Mutating a nanobody against a single-stranded DNA-binding protein

The target is a single-stranded DNA-binding protein from the PVC group, possibly just one domain of it: MASLNKVYLIGNLTRKPELRYTPSGTPVAEFGLAVNRHYTTSGGEKRRDTCFVEVTVWRNKAELCYEHLDKGSPIFIEGRLELDTWETRNGERRSKLRVVADNLQLLSKNDKRNSDDDADMDYDEVDEEQKED

The starting nanobody, numbered sequentially like the target, is: QVQLQESGGGLEQPGGSLRLSCATSGVTSSINVVGWYRQAPGKQRELVATFYRRKKIFYADFVEGRFTISRDNAKNTVYLQMNGLRPEDTAVYYCHARVLDSARFTGYDYWGQGTQVTVSS

Co-folded model of the target and the binder:
């Protein structure tokens, strides 16, 4: 039995990755990717077309995406297509193709400077007068 | 190398409270994710709460606001305040840490030995 399901993409994030955890604690990140294509029309005019793809990243790579990527970040993705199917409250079946990343490569330098959001999430303030809790 | 040691477990009545502590040692400045998991007999281990660095705290749905994770940076200690305890909270609670390696785009997980929490039925 032979099969192949592979996708290779280079594009830019359409939003900051969203990080969540499954009940078992497996990290998962989700974000959109804009992939441009340049072509020439039959009339000789140059055009640009953009394909928007939803990307899912699992495990430790998900946390790394959340840490290092923002809207507009360039990235290389090697992955596979998966079809998500669900049912709405009206009983309608819905489906959506997404790319599940197998490998990723950051295409911009990692900025060591943390955002102000990182400073806001420091929880050491609870210990000032919280010798109890 | 990261070492984790839990304490604070014990026996409690329904509605009671416990505070779990996780002392971290070793290369603690490299810890990116730290939190608590639990495992009841015959069940899979499940997330309770986790700190993602300075950005975010995540709680499992079953926590329902009853548990609070916090951190004392001066003591390198992470806490889980457990209020409104229920018999179904009975489990071994494990401290977990993850070190993220941005250069290799990978992570390393570390676990404590666990502390037993028992809530009488």
């Amino acid at each position: 039995m032979a099969s192949l399901n592979k996708v290779y993409l280079i594009g830019n994030l359409t939003r900051k990755p969203e990080l969540r955890y499954t009940p078992s604690g497996t990290p998962v990140a989700e974000f959109g990717l804009a992939v441009n294509r340049h072509y020439t029309t039959s009339g000789g005019e140059k055009r640009r077309d953009t394909c928007f793809v939803e990307v899912t990243v699992w495990r430790n790579k998900a946390e790394l995406c959340y840490e290092h990527l923002d809207k507009g970040s360039p990235i290389f993705i090697e992955g596979r297509l998966e079809l998500d199917t669900w049912e709405t409250r009206n009983g309608e079946r819905r489906s959506k193709l997404r790319v599940v990343a197998d490998n990723l490569q950051l295409l911009s330098k990692n900025d060591k400077r943390n955002s102000d959001d990182d400073a806001d999430m420091d929880y050491d303030e609870v210990d000032e007068e919280q010798k109890e809790d | 190398q990261v070492q984790l040691q839990e304490s604070g477990g014990g026996l409690e009545q329904p509605g009671g409270s416990l505070r779990l502590s996780c002392a971290t040692s070793g290369v603690t400045s490299s810890i990116n994710v730290v939190g608590w998991y639990r495992q009841a007999p015959g069940k899979q281990r499940e997330l309770v709460a986790t700190f993602y660095r300075r950005k975010k705290i995540f709680y499992a749905d079953f926590v329902e606001g009853r548990f609070t994770i916090s951190r004392d940076n001066a003591k390198n200690t992470v806490y889980l305040q457990m209020n409104g305890l229920r018999p179904e909270d009975t489990a071994v609670y494990y401290c977990h840490a993850r070190v993220l390696d941005s250069a290799r785009f990978t992570g390393y997980d570390y676990w404590g030995q666990g502390t037993q929490v028992t809530v009488s039925s």

Every structure and binding effect described here is predicted by computation, not measured.

What does G107→N do in the binder's CDR3? G107 hydrogen bonds through its backbone to the target's N60. The mutation is predicted to be harmful, and the starting design remains the incumbent. The variant has no reliable placement on the target. Glycine allows tight approaches and unusual backbone angles, and this spot may need one or the other.

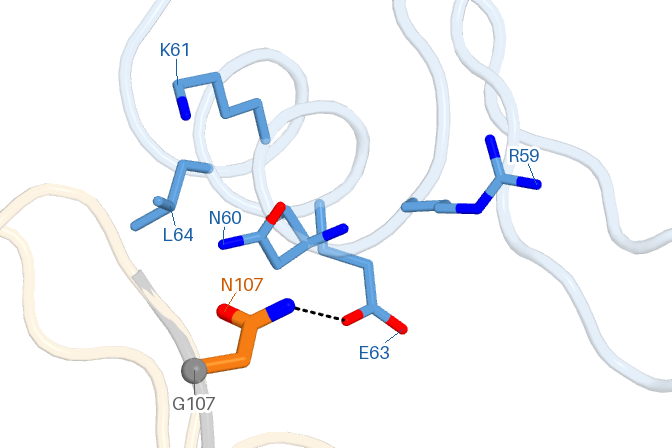
G107→N near the target's N60, K61 and E63, with the old residue in gray, the new one in orange and target residues in blue. Only one of the repeated predictions is pictured each time, with dashes for its possible hydrogen bonds; the discussion ignores those that don't recur across predictions.

How does S102→F fare in the same loop? The binder's serine makes a hydrogen bond to H68 on a target helix. Predicted affinity is lower, so the mutation is dropped. The binding pose becomes uncertain. Phenylalanine has no hydroxyl to offer the histidine, and its ring may be too large for the space.

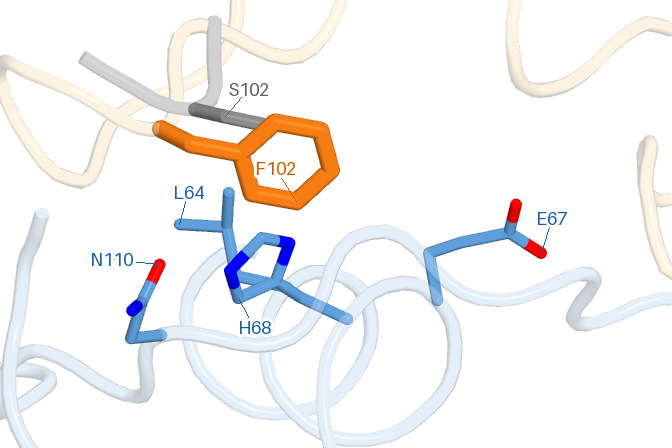
S102→F with the target's L64, E67 and H68.

What about F58→L in CDR2? The binder's F58 rests against L19 and Y21 on a target strand. This round comes out behind in the prediction, and F58 stays. No dependable pose emerges to inspect. Leucine is still hydrophobic, so the likely loss is the broad, flat ring, which suits a neighbor like tyrosine.

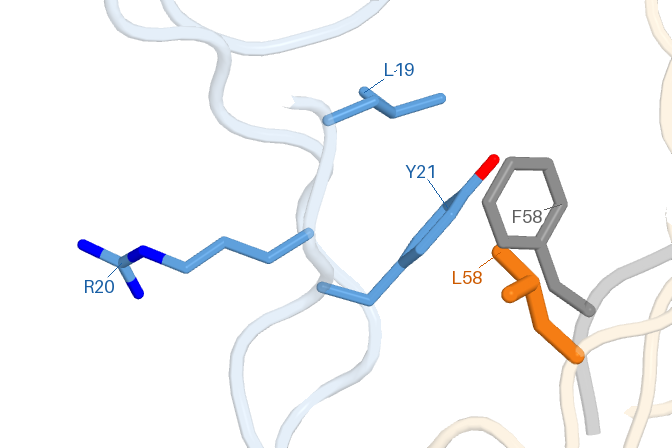
F58→L beside the target's L19, R20 and Y21.

How does G107→H compare with the incumbent? It replaces the binder glycine whose backbone bonds to the target's N60. Histidine is predicted to be harmful and is set aside. Once again the nanobody cannot be placed with confidence. With asparagine and histidine both falling behind, the simplest inference is that this position has little tolerance for a side chain.

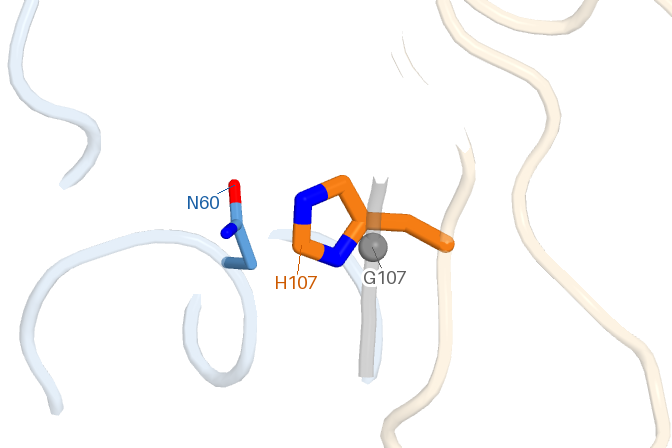
G107→H next to the target's N60.

What happens with R54→K? This CDR2 arginine leans on M121 in the target's acidic tail. The swap is predicted to be harmless but brings no gain, and the incumbent stands. Lysine keeps the positive charge while making no consistent contact with the target, which suggests that the touch on M121 contributes little.

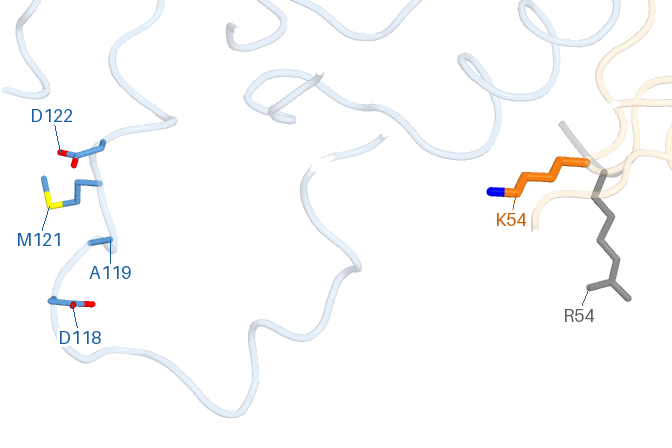
R54→K with the target's D118, A119, M121 and D122.

Does V33→I in CDR1 make a difference? The binder's valine only grazes the target's Y21 and E63. Predicted affinity is essentially unchanged, and valine is kept. The slightly longer isoleucine does settle against E63. There seems to be room for the extra carbon, but little reward for laying it against a charged residue.

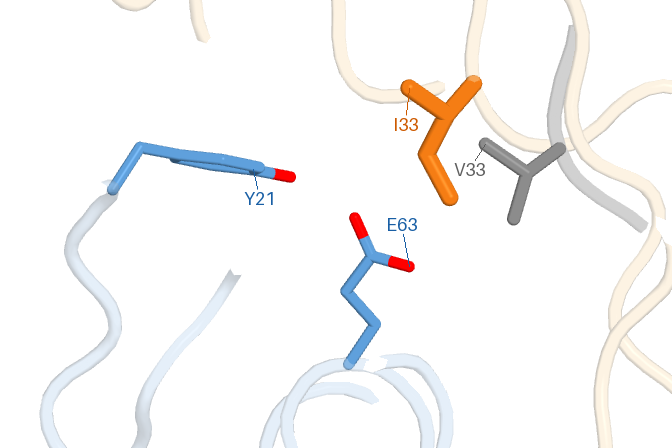
V33→I near the target's Y21 and E63.

What comes of N32→L + R53→S? N32 in CDR1 brushes the target's E67, while R53 in CDR2 lies against that glutamate and forms a salt bridge with it. The pair comes out far behind in the prediction and is discarded. The variant finds no convincing pose. Serine cannot make the salt bridge, and leucine puts a greasy group near an acid, but this round cannot divide the blame between them.

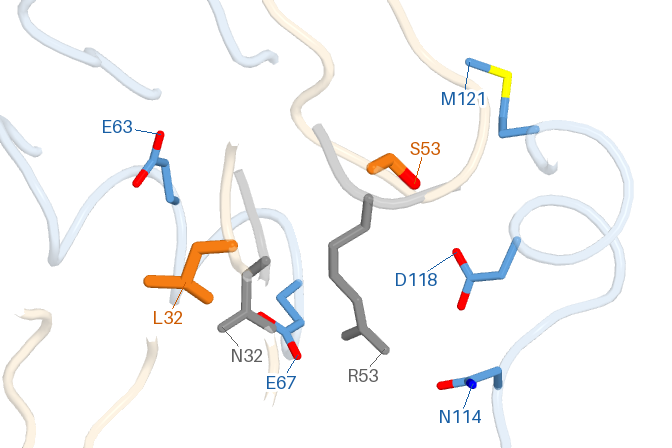
N32→L + R53→S laid onto the earlier design's pose, with the target's E63, E67 and N114.

What does R98→M do in CDR3? The binder's R98 hydrogen bonds to the target's N60, lies along E63 and forms a salt bridge with it. Predicted affinity is much lower, so arginine stays. The modelled complex is no longer well defined. Methionine is long and flexible like arginine but lacks its charge and hydrogen bond donors, which points to the polar tip as the part that matters.

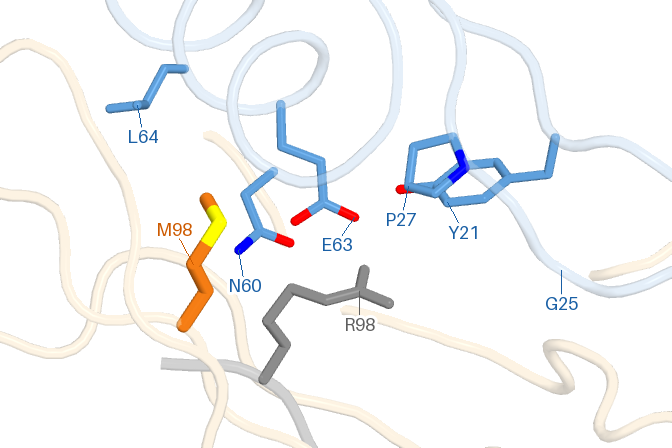
R98→M with the target's Y21, N60, E63 and L64.

How does S102→N play out? The serine it replaces is the binder's hydrogen bond partner for the target's H68. The prediction comes out about level, and the incumbent keeps its place. Asparagine also bonds to H68 and nestles against it, with a shift in the overall pose. Set beside the phenylalanine result, this suggests that the position accepts modest polar side chains more readily than a large nonpolar ring.

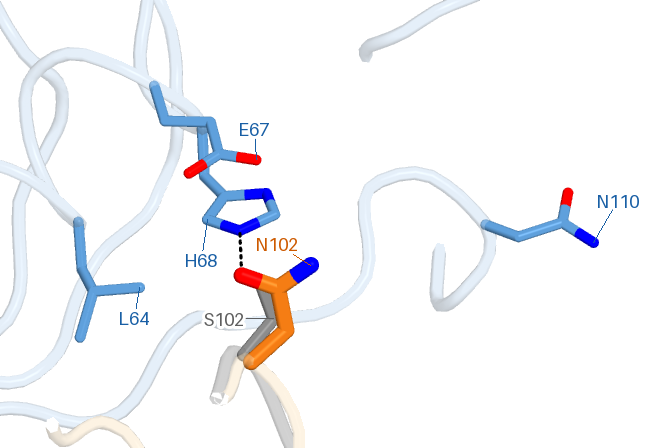
S102→N with the target's L64, E67 and H68.

What about R98→T? The binder again gives up the arginine that engages the target's N60 and E63. Threonine is predicted to be harmful and is not kept. No trustworthy pose is found. Threonine can hydrogen bond, but it is neutral and probably too short to reach arginine's partners, so polarity alone does not appear to be enough.

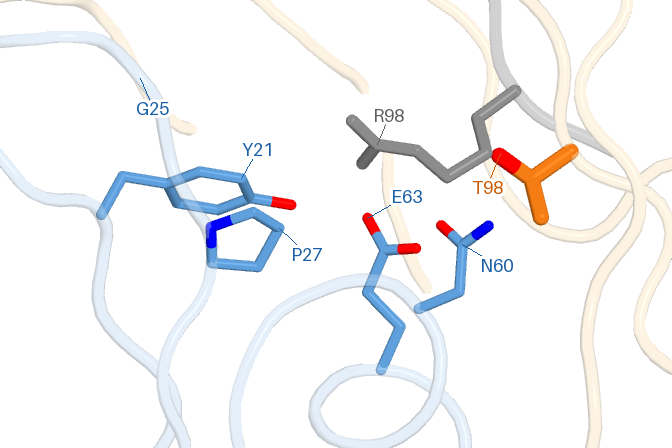
R98→T with the target's P27, N60 and E63.

What is the effect of D101→Y + T106→D in CDR3? Both binder residues sit at the fringe of the interface, D101 skimming the target's L64 and T106 skimming N60 and L64. Together the mutations are predicted to be very harmful, and both are dropped. The nanobody's position on the target becomes unclear. Such light contacts do not explain so large a loss. An altered loop shape or a new charge near L64 could be involved, but neither mutation is tested alone.

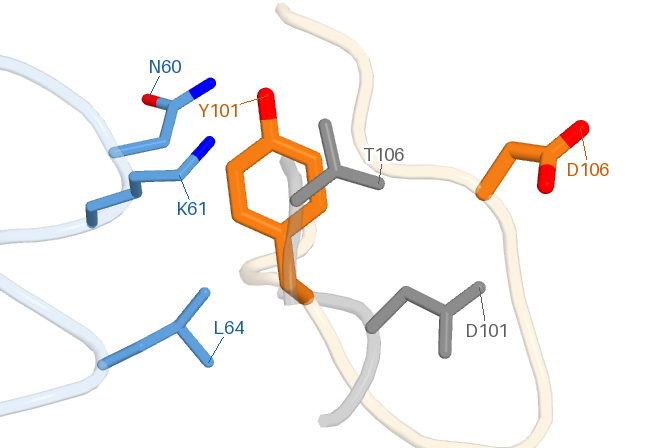
D101→Y + T106→D laid onto the earlier design's pose, with the target's N60, K61 and L64.

How does R53→Q fare? The binder's R53 lies against the target's E67 and pairs with its charge. Glutamine comes out behind in the prediction, so R53 remains. There is no firm pose for the variant. Glutamine keeps some length and can hydrogen bond, so the missing positive charge is the likely cause. That would also account for part of the loss in the earlier pair containing R53→S.

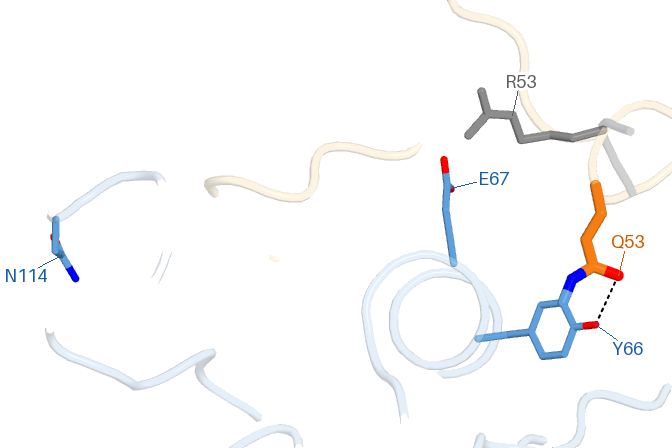
R53→Q with the target's Y66, E67 and N114.

What happens with R98→W? The residue being replaced is the binder's link to the target's N60 and its salt bridge to E63. Predicted affinity is far lower, and the incumbent holds. This variant also lacks a credible pose. Methionine, threonine and tryptophan differ widely in size and shape, yet all are neutral and all fall behind, which supports a need for a long, positively charged side chain facing E63.

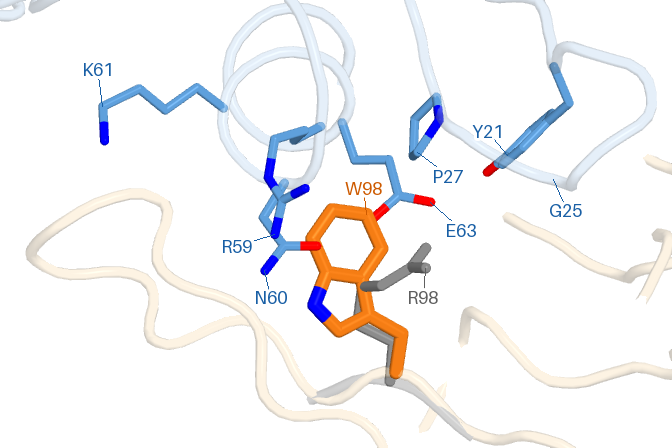
R98→W laid onto the earlier design's pose, with the target's Y21, N60 and E63.

What comes of T28→I + Y52→F? T28 in CDR1 has no lasting contact with the target. Y52 in CDR2 sits against the target's L19, E63 and Y66 and hydrogen bonds to the backbone of E63 and E67. The pair comes out far ahead in the prediction and becomes the new incumbent. The pose shifts, I28 still makes no regular contact, and F52 keeps the same packing partners without the hydrogen bonds. A plausible reading is that the ring seats better between strand and helix with no hydroxyl to accommodate. Because the mutations arrive together, though, an indirect contribution from I28 cannot be excluded.

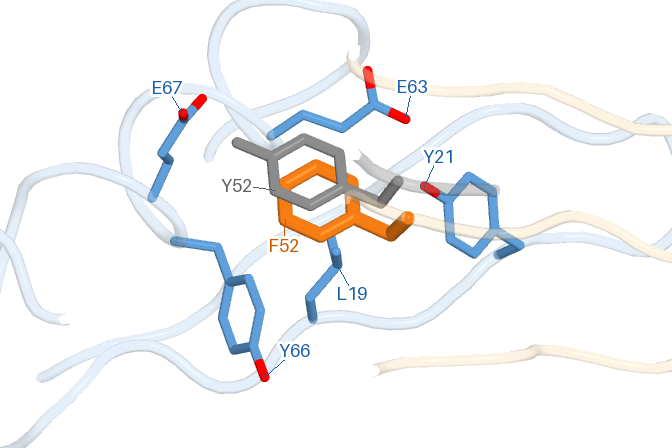
Y52→F with the target's L19, Y21, E63, Y66 and E67.

Does D101→N change anything in this new background? The binder's aspartate in CDR3 has only a glancing contact with the target's L64. The mutation is predicted to be harmless, with no real gain, and is not carried forward. Asparagine grazes L64 in the same way, so the negative charge here seems to matter little.

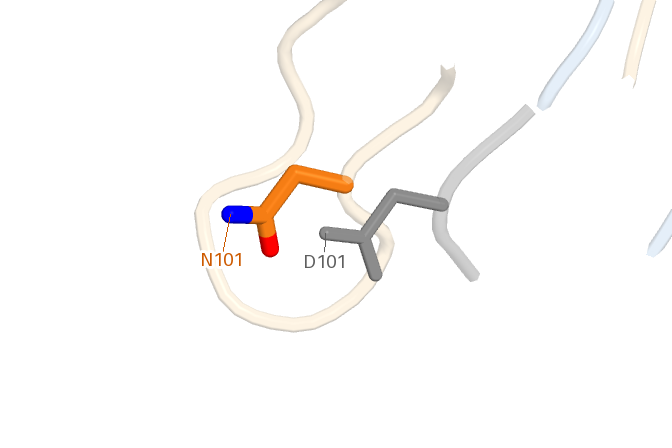
D101→N, with no target residue close enough to be drawn.

What does K56→A do in CDR2? The binder's lysine just reaches the target's Y66. Predicted affinity is higher, and this variant takes over as the incumbent. Alanine itself makes no sustained contact, but the surroundings adjust. The binder's I57 now lies against the target's L19 and Y21, and its N32 gains a hydrogen bond to E67. Meanwhile F58 loses touch with L19, and R53 stops packing against E67 while keeping the salt bridge. Trimming the long lysine may let CDR2 settle more favorably on the strand.

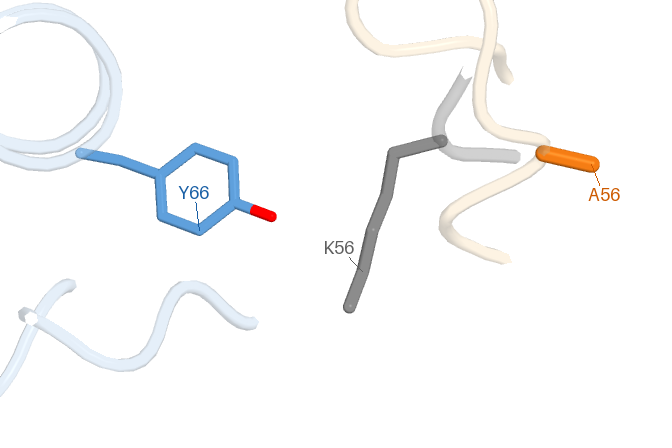
K56→A near the target's Y66.

How does I57→L + F58→R fare? In the incumbent's CDR2, I57 touches the target's L19, Y21 and Y66, and F58 rests on Y21. The pair is predicted to be strongly harmful and is rejected. L57 keeps L19 and Y21 but loses Y66. R58 lies against Y21 and hydrogen bonds to its backbone, and the binder's F105 picks up the target's C65. Those additions apparently do not make up for a poorer hydrophobic fit. Losing the ring at 58 would agree with the F58→L result, although the two mutations cannot be separated here.

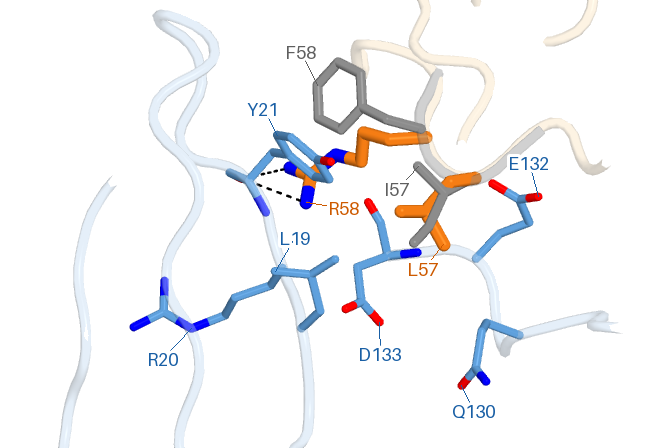
I57→L + F58→R with the old binder laid onto the new pose, showing the target's L19, R20 and Y21.

The best design overall carries T28→I + Y52→F + K56→A. It comes out far ahead of the start in the prediction and has a confidently modelled interface. Its sequence is: QVQLQESGGGLEQPGGSLRLSCATSGVISSINVVGWYRQAPGKQRELVATFFRRKAIFYADFVEGRFTISRDNAKNTVYLQMNGLRPEDTAVYYCHARVLDSARFTGYDYWGQGTQVTVSS

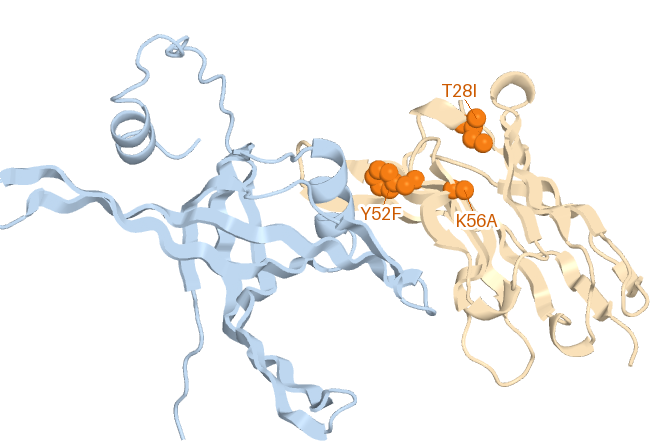
The whole final complex, with the target in pale blue, the binder in pale orange and the side chains that differ from the start as orange spheres.

Against this target, the predictions favor positive charge facing the acidic residues of the helix. The binder's R98 pairs with the target's E63 and bonds to N60, while R53 pairs with E67, supported by a hydrogen bond from N32. Every neutral replacement tried for these arginines lowers predicted affinity.

They also favor hydrophobic cover for the target's L19, Y21 and Y66, supplied by the binder's F52, I57 and F58. Position 58 seems to need its ring, and a short side chain is preferred next door at 56. Phenylalanine at 52 is supported only in company with I28. In CDR3, L100 and F105 cover the target's L64, with F105 extending to K61, L104 and L106. The binder's Y37, L47 and T50 hold the target's stretch from Y21 to G25. These last five binder positions are never mutated, so their role rests on the modelled structure alone.

Finally, the predictions favor glycine at binder position 107, against the target's N60, and a small polar residue at 102, beside H68. They count against adding bulk at either place, removing the salt bridges, or combining tyrosine at 101 with aspartate at 106. Conservative swaps at 33, 54 and 101 are tolerated but bring no predicted gain.